# Molecular recognition of a Syntrophomonadaceae toxin by a nanobody

The target was a toxin from Syntrophomonadaceae, or possibly one domain of it: MADGEVRPRSEVISYLQDIHAKLMLDKINNLIIWPRADRKNERCMEELGLRHNDVADILQSLDEKHYHETVPDFDFPGERLWVFLYQYYEHVLYIKIKLRARVICVSFHGNEYED

The starting binder was a nanobody (VHH), numbered sequentially along its chain: EVQLVESGGGLVQAGDSLRLSCTASGRTLSTDFTAWFRQAPGKEREFVSVILEDAGVPDYADSVRGRFSISADSAKNTVYLQMNSLKPEDTAVYYCAVVRPTLPVNITNPGDYGHWGQGTQVTVSS

All structures and binding outcomes were computed predictions, and none was tested by experiment.

## Round 1: V57→I + N106→G

For the binder carrying V57→I + N106→G, predicted association with the target was strongly disfavored relative to the starting design. V57, in CDR2, had rested against target W34, while N106, in CDR3, had only grazed target R39. Isoleucine added bulk and glycine added backbone freedom, but no reliable complex emerged to show which mattered. The starting design was kept.

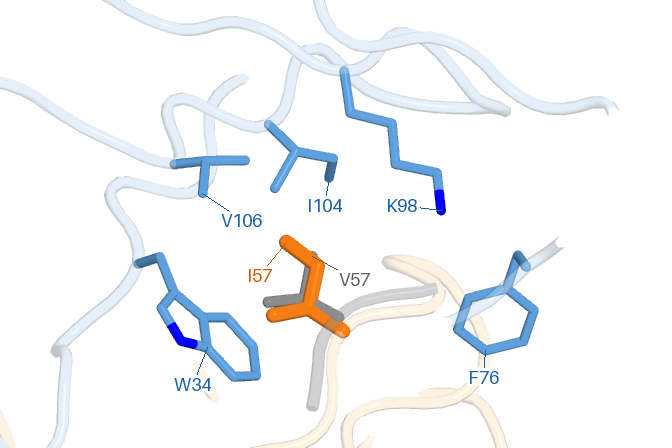
V57→I beside target W34, F76 and K98, with the old side chain in gray, the new one in orange and the target's residues in blue. In every panel, a dashed line is a polar contact in that particular model; the text goes by what most predictions agree on, which may be fewer bonds.

## Round 2: A55→K + G56→R

Introduced into the binder, A55→K + G56→R gave a severely compromised predicted affinity. In CDR2, A55 had touched target I104, and G56 had formed a backbone hydrogen bond with target K98. The variant found no convincing placement and was dropped. Two long, positive side chains may have been both crowded and repelled near target K98 and R100.

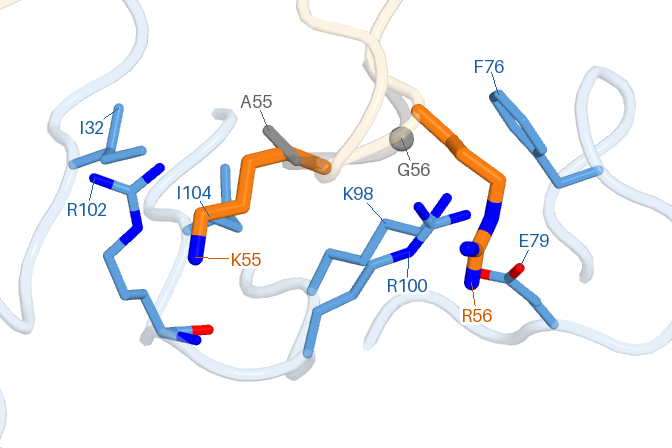
A55→K + G56→R laid onto the earlier design's pose, near target K98, R100 and I104.

## Round 3: G56→L + P58→Y

G56→L + P58→Y made the binder bind worse in the prediction, and neither change was kept. L56 retained the backbone bond to target K98 and reached F76, E79 and R100. Y58 added a hydrogen bond to target D75, which proline had merely touched, and met F76.

Elsewhere, binder D59 lost its hydrogen bond to target W34, and binder L52 moved from W34 to I32 as V50 took up contact with W34. The backbone bond to target R100 passed from binder E53 to D54. The larger side chains may have won their contacts by displacing CDR2.

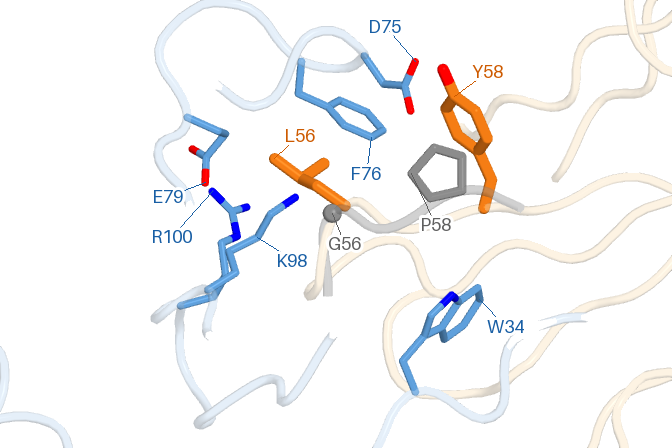
G56→L + P58→Y with target D75, F76, E79, K98 and R100.

## Round 4: F33→I + V57→A

The F33→I + V57→A variant's computed affinity was far lower than that of the starting design. F33, in CDR1, had lain against target W34 and P35, and V57 had also touched W34. Removing an aromatic ring and trimming valine may together have left the tryptophan poorly covered, though the modelled complex was too uncertain to confirm this. The pair was discarded.

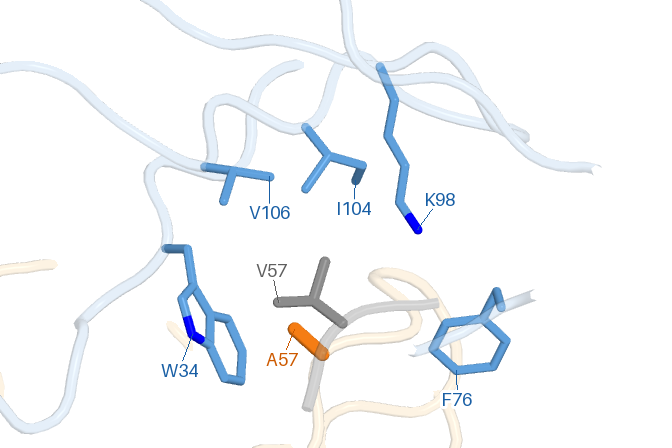
V57→A near target W34, F76 and I104.

## Round 5: V57→A + V99→L

With V57→A + V99→L, predicted association was strongly disfavored relative to the starting design, which again stood. No dependable pose was obtained. Alanine offered target W34 less surface than valine, whereas V99, in CDR3, had made no lasting target contact. Leucine there might have disturbed the nanobody's own packing, but the two effects could not be separated.

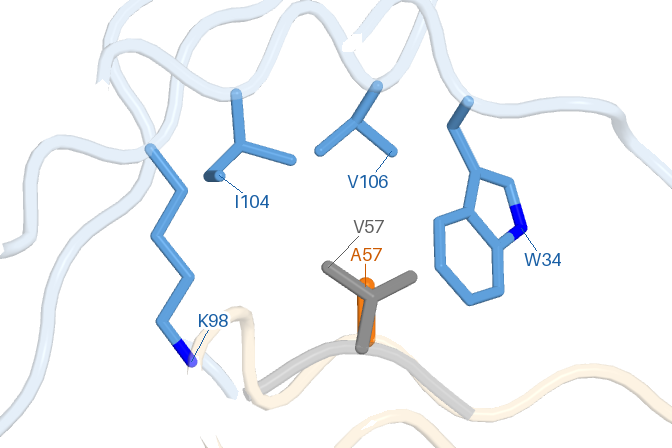
V57→A laid onto the earlier design's pose, near target W34, K98 and I104.

## Round 6: F33→L + A55→N

Introducing F33→L + A55→N sharply reduced the predicted affinity. Leucine lacked the flat ring that F33 had presented to target W34 and P35, and asparagine put a polar amide where A55 had met the hydrophobic target I104. Either mismatch could explain why the variant had no well-defined binding mode. Both changes were set aside.

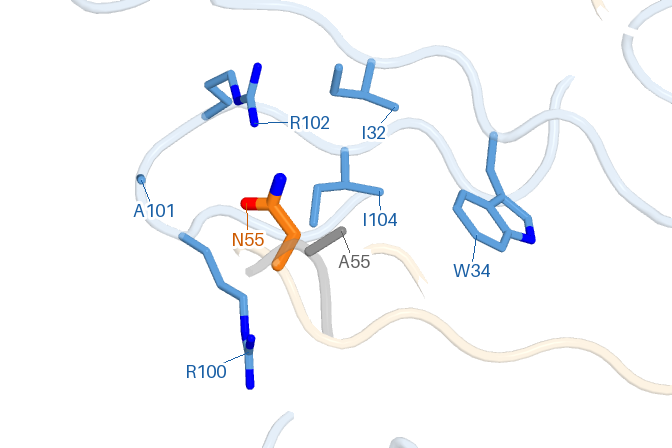
A55→N near target I32, R100, R102 and I104.

## Round 7: V105→W + I107→Y

V105→W + I107→Y made the binder bind much worse in the model, leaving the starting design in place. In CDR3, V105 had brushed target P35, and I107 had fitted against P35 and A37. Two large aromatic groups may have been too much for this stretch of target loop, although no trustworthy complex was available to show a clash.

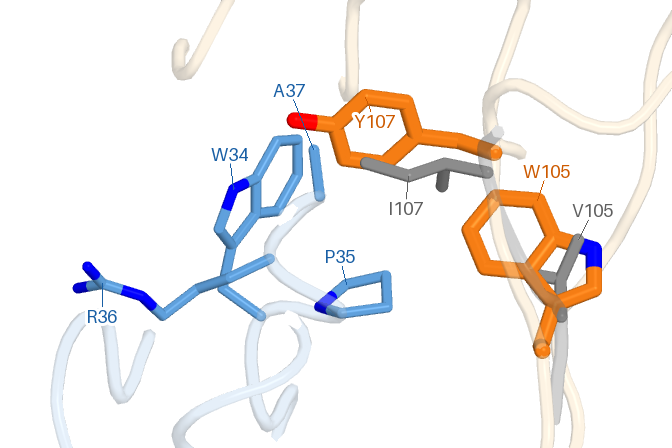
V105→W + I107→Y beside target W34, P35, R36 and A37.

## Round 8: E53→A + N106→D

The E53→A + N106→D variant's predicted affinity was higher than the starting design's, making it the best design so far. In CDR2, A53 preserved the backbone hydrogen bond to target R100, which evidently did not need glutamate's side chain. D106 turned a glancing contact with target R39 into a salt bridge. Binder D54 also gained a backbone bond to R100, and binder D59 settled against target W34. The charge pair was a plausible source of the gain, but neither change was tried alone.

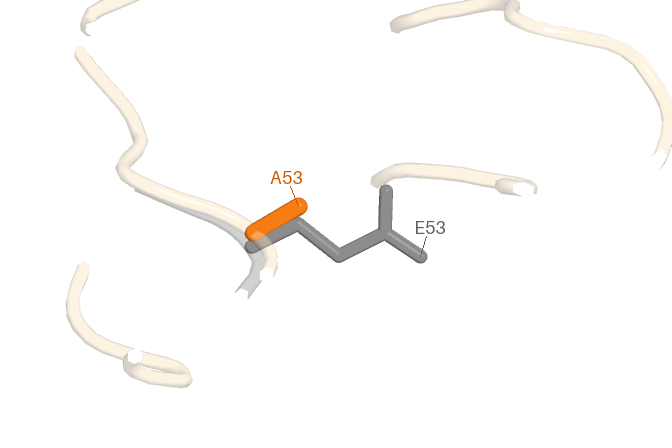
E53→A, with no target residue close enough to be drawn.

## Round 9: D54→G

For the binder carrying D54→G, predicted association was strongly disfavored relative to the best design so far, and aspartate was retained. D54 had made a backbone hydrogen bond with target R100, yet the glycine variant could not be placed with confidence. Glycine may have loosened the CDR2 turn that presented this bond, or removed useful negative charge near the target's arginines.

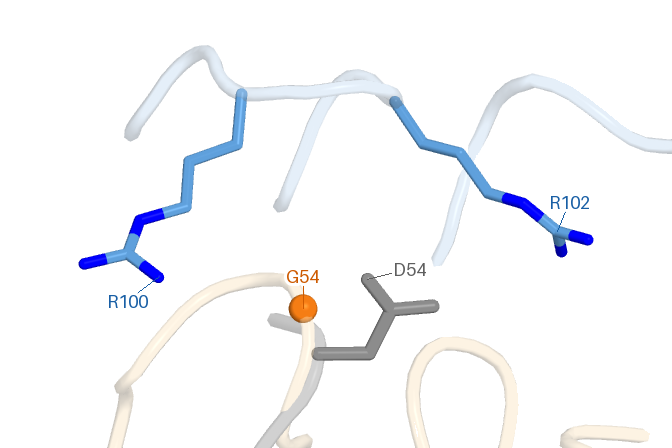
D54→G near target R100 and R102.

## Round 10: G111→E

Introduced into the binder, G111→E left the predicted affinity essentially unchanged. Neither glycine nor glutamate at this CDR3 position made a persistent target contact, so the added charge apparently had no partner. The change was not carried forward.

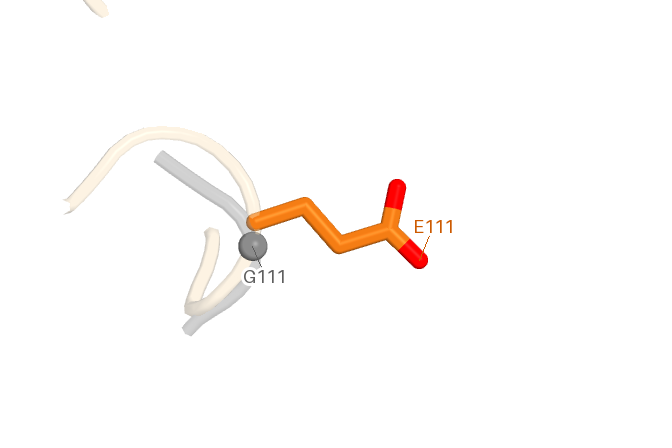
G111→E, with no target residue near enough to appear.

## Round 11: L52→N + P58→T

L52→N + P58→T made the binder bind worse by prediction, and the pair was not adopted. N52 still touched target W34, while T58 hydrogen-bonded to target D75 and reached F76. Binder I51 and Y60 gained contacts with F76 and D75, respectively, but binder A55 left target I104 and D59 no longer lay against W34. These losses, or a polar amide replacing leucine against the tryptophan, may have outweighed the additions.

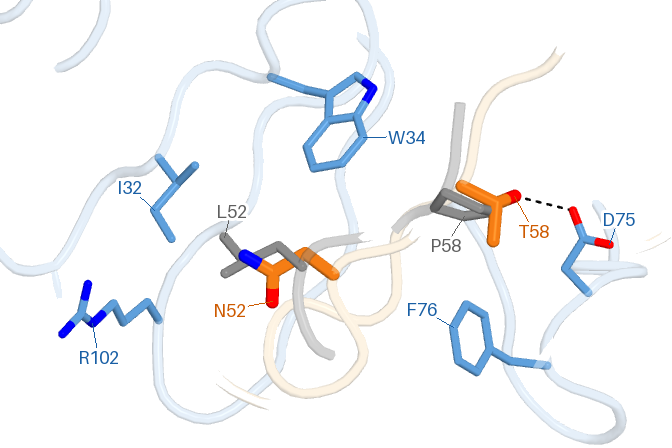
L52→N + P58→T with target I32, W34, D75 and F76.

## Round 12: V57→P + D59→K

The V57→P + D59→K variant's modelled affinity was far below that of the best design so far, which was kept. V57 had touched target W34. D59, also in CDR2, had nestled against W34 and A37, hydrogen-bonding to the former and to the backbone of the latter. No credible complex remained. Proline may have distorted the binder's backbone, and lysine could not accept hydrogen bonds as aspartate had.

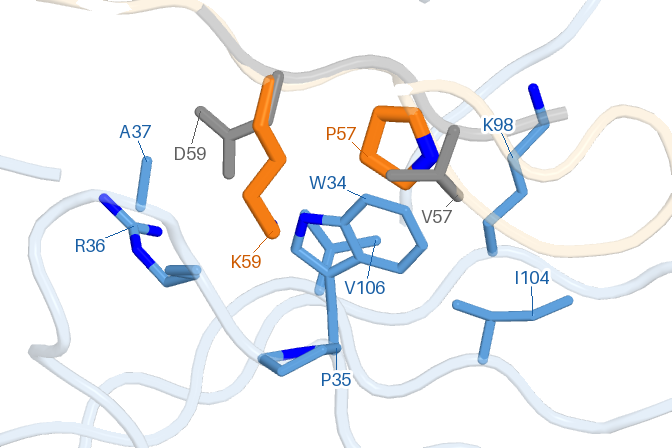
V57→P + D59→K laid onto the earlier design's pose, beside target W34, P35, R36 and A37.

## Round 13: P58→A

With P58→A, predicted association was favored, and this variant became the best design so far. Alanine touched target D75 as proline had, so the differences lay with its neighbors. Binder V50 met target W34, I51 met target F76, and framework residue Y60 hydrogen-bonded to D75, although D59 lost its bond and packing with W34. Removing the proline ring without adding bulk probably let this segment settle against the target's D75–F76 loop.

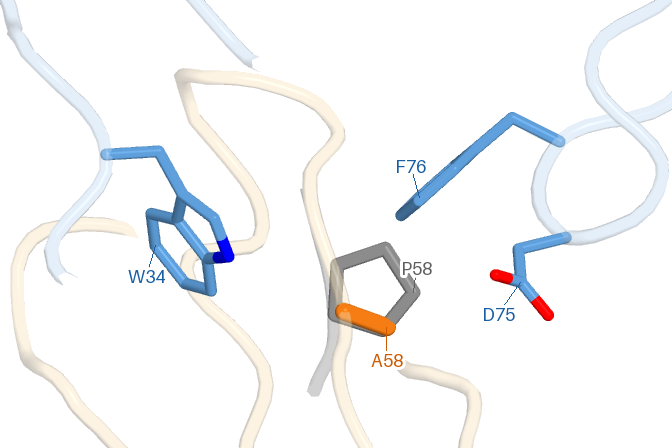
P58→A near target W34, D75 and F76.

## Round 14: D59→N + D106→E

Introducing D59→N + D106→E compromised the predicted affinity, so both aspartates stayed. N59 kept the contacts with target A37 and restored those with W34. E106, however, only skimmed target R39, and the salt bridge was gone despite the conserved charge. Binder F47, V50 and A58 also lost touch with target A37, W34 and D75, respectively. Glutamate's extra length may have misplaced its carboxylate, though the loss of charge at 59 could also have contributed.

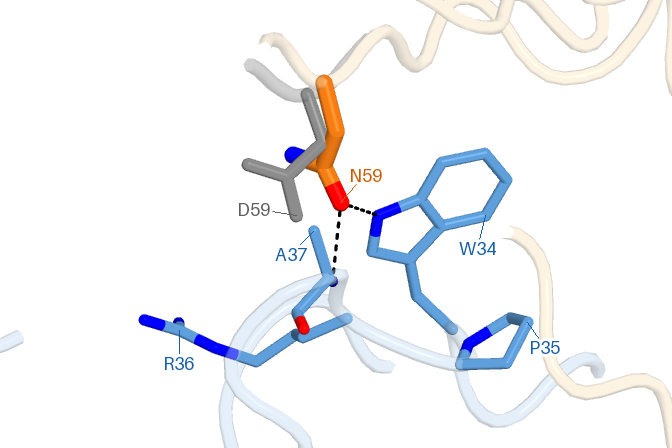
D59→N beside target W34, P35, R36 and A37.

## Round 15: D59→I

D59→I made the binder bind far worse in the prediction, with no reliable pose, and was rejected. Aspartate had hydrogen-bonded to the backbone of target A37 while packing against that residue. Isoleucine's branched hydrocarbon could supply no such bond and may have buried a polar backbone group without a partner.

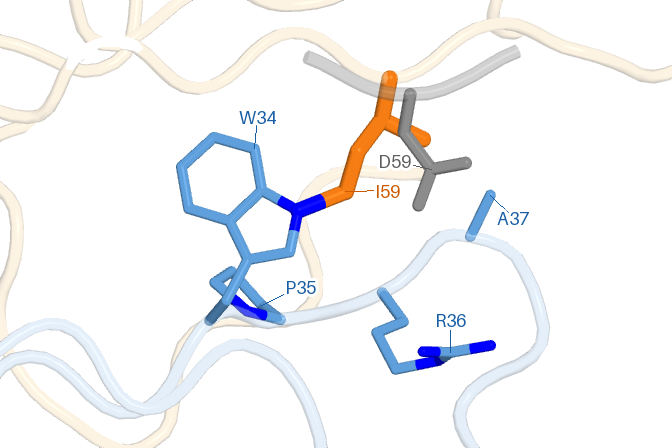
D59→I alongside target W34, P35, R36 and A37.

## Round 16: L52→V + G56→V

The L52→V + G56→V variant's predicted affinity was much lower than that of the best design so far, and it was dropped. V52 still touched target W34. V56 kept the backbone bond to target K98 and added contacts with F76, E79 and R100, as leucine had in round 3. However, binder A53 and D54 both lost their backbone bonds to R100, and framework F47 left target A37. A side chain at 56 may have pried the turn away, although the shorter residue at 52 could have shared responsibility.

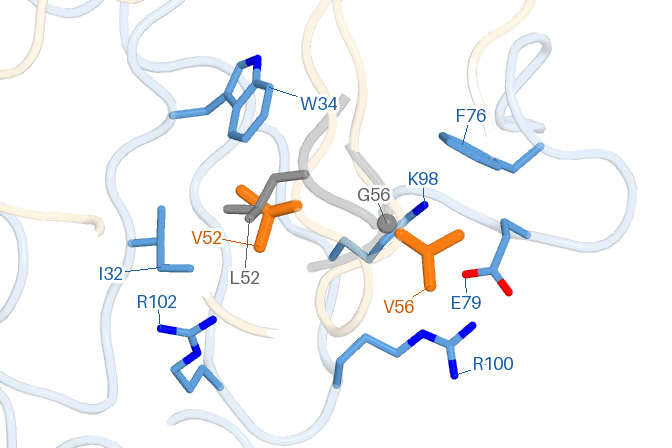
L52→V + G56→V with target W34, F76, E79, K98 and R100.

## Round 17: V57→I + T108→R

For the binder carrying V57→I + T108→R, predicted association was disfavored, and the best design so far was unchanged. I57 kept the contact with target W34 and reached target V106. In CDR3, R108 touched target A37 as threonine had and added a hydrogen bond to its backbone. Binder D59 regained its contacts with W34 and Y60 packed against target D75, while binder I107 lost a contact with target R36. These mostly added contacts did not explain the decline.

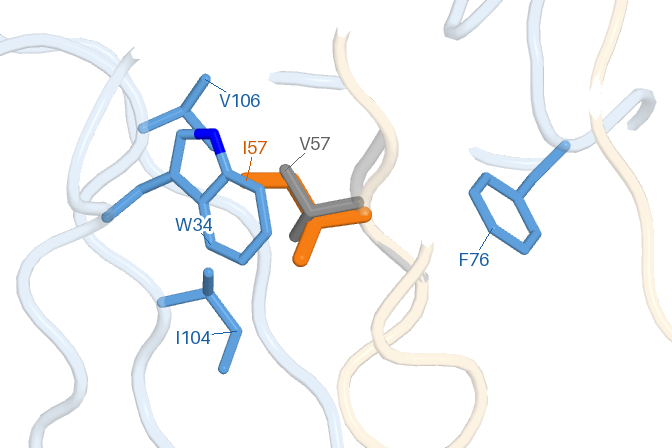
V57→I near target W34, F76, I104 and V106.

## Round 18: V57→A + P104→T

Introduced into the binder, V57→A + P104→T improved the predicted affinity, and both changes were kept. A57 still touched target W34, while position 104, in CDR3, made no stable target contact as proline or threonine. Binder D59 recovered its hydrogen bond to W34 and Y60 packed against target D75, whereas binder V50 and I107 lost contacts with W34 and R36, respectively. Much the same shifts had occurred in round 17, so they could not alone explain the gain.

V57→A had also appeared in two much poorer variants, in rounds 4 and 5. Its partner changes may have caused those losses, or its effect may have depended on the changes accumulated since.

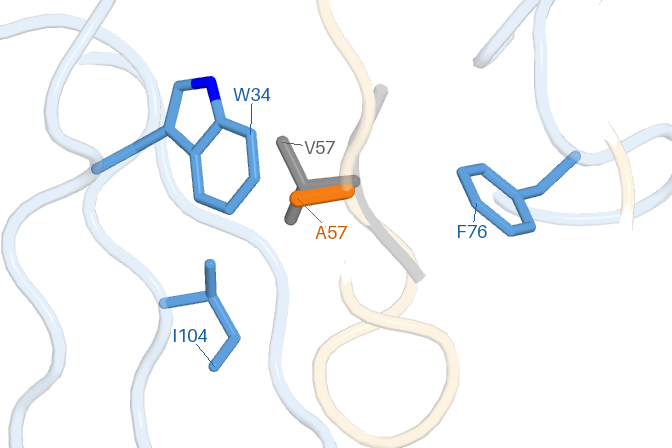
V57→A beside target W34, F76 and I104.

## The resulting design

The best design overall came from round 18 and carried E53→A + V57→A + P58→A + P104→T + N106→D. It was predicted to bind far better than the starting nanobody, with a confidently modelled interface.

Its sequence was: EVQLVESGGGLVQAGDSLRLSCTASGRTLSTDFTAWFRQAPGKEREFVSVILADAGAADYADSVRGRFSISADSAKNTVYLQMNSLKPEDTAVYYCAVVRPTLTVDITNPGDYGHWGQGTQVTVSS

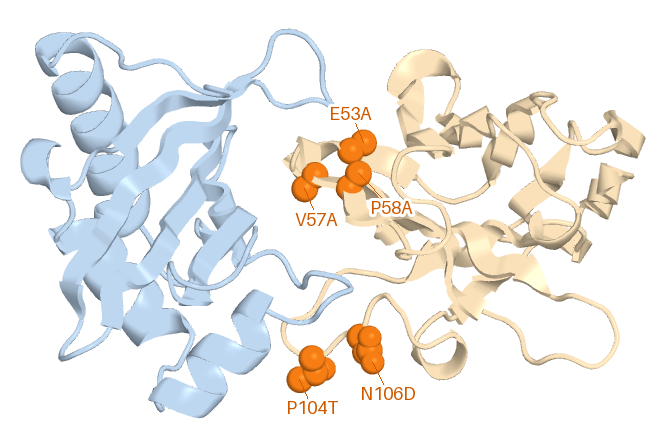
The whole final complex, with the target in pale blue, the binder in pale orange and the side chains that differ from the start as orange spheres.

## What the target wants from a binder

The predictions favored nonpolar cover for the target's W34–A37 loop. Binder F33, L52 and A57 surrounded W34, while F47, I107 and T108 met A37. Position 59 bridged the two and did best as aspartate, a short hydrogen-bond acceptor. Isoleucine alone there was very costly.

They also favored a compact CDR2 turn, with A53, D54 and G56 making backbone bonds to target R100 and K98, and A55 against target I104. Alanine at 58 was preferred to proline, with binder I51 and Y60 engaging target F76 and D75. Aspartate at binder 106 was favored as part of a pair, although its salt bridge to target R39 was not among the final model's established contacts.

The predictions argued against glycine at 54 and, on the evidence of paired changes only, against losing the ring at 33, enlarging 55 or 56, shortening or making polar the leucine at 52, and placing aromatics at 105 and 107. Added contacts were a poor guide when they came at the expense of existing hydrogen bonds.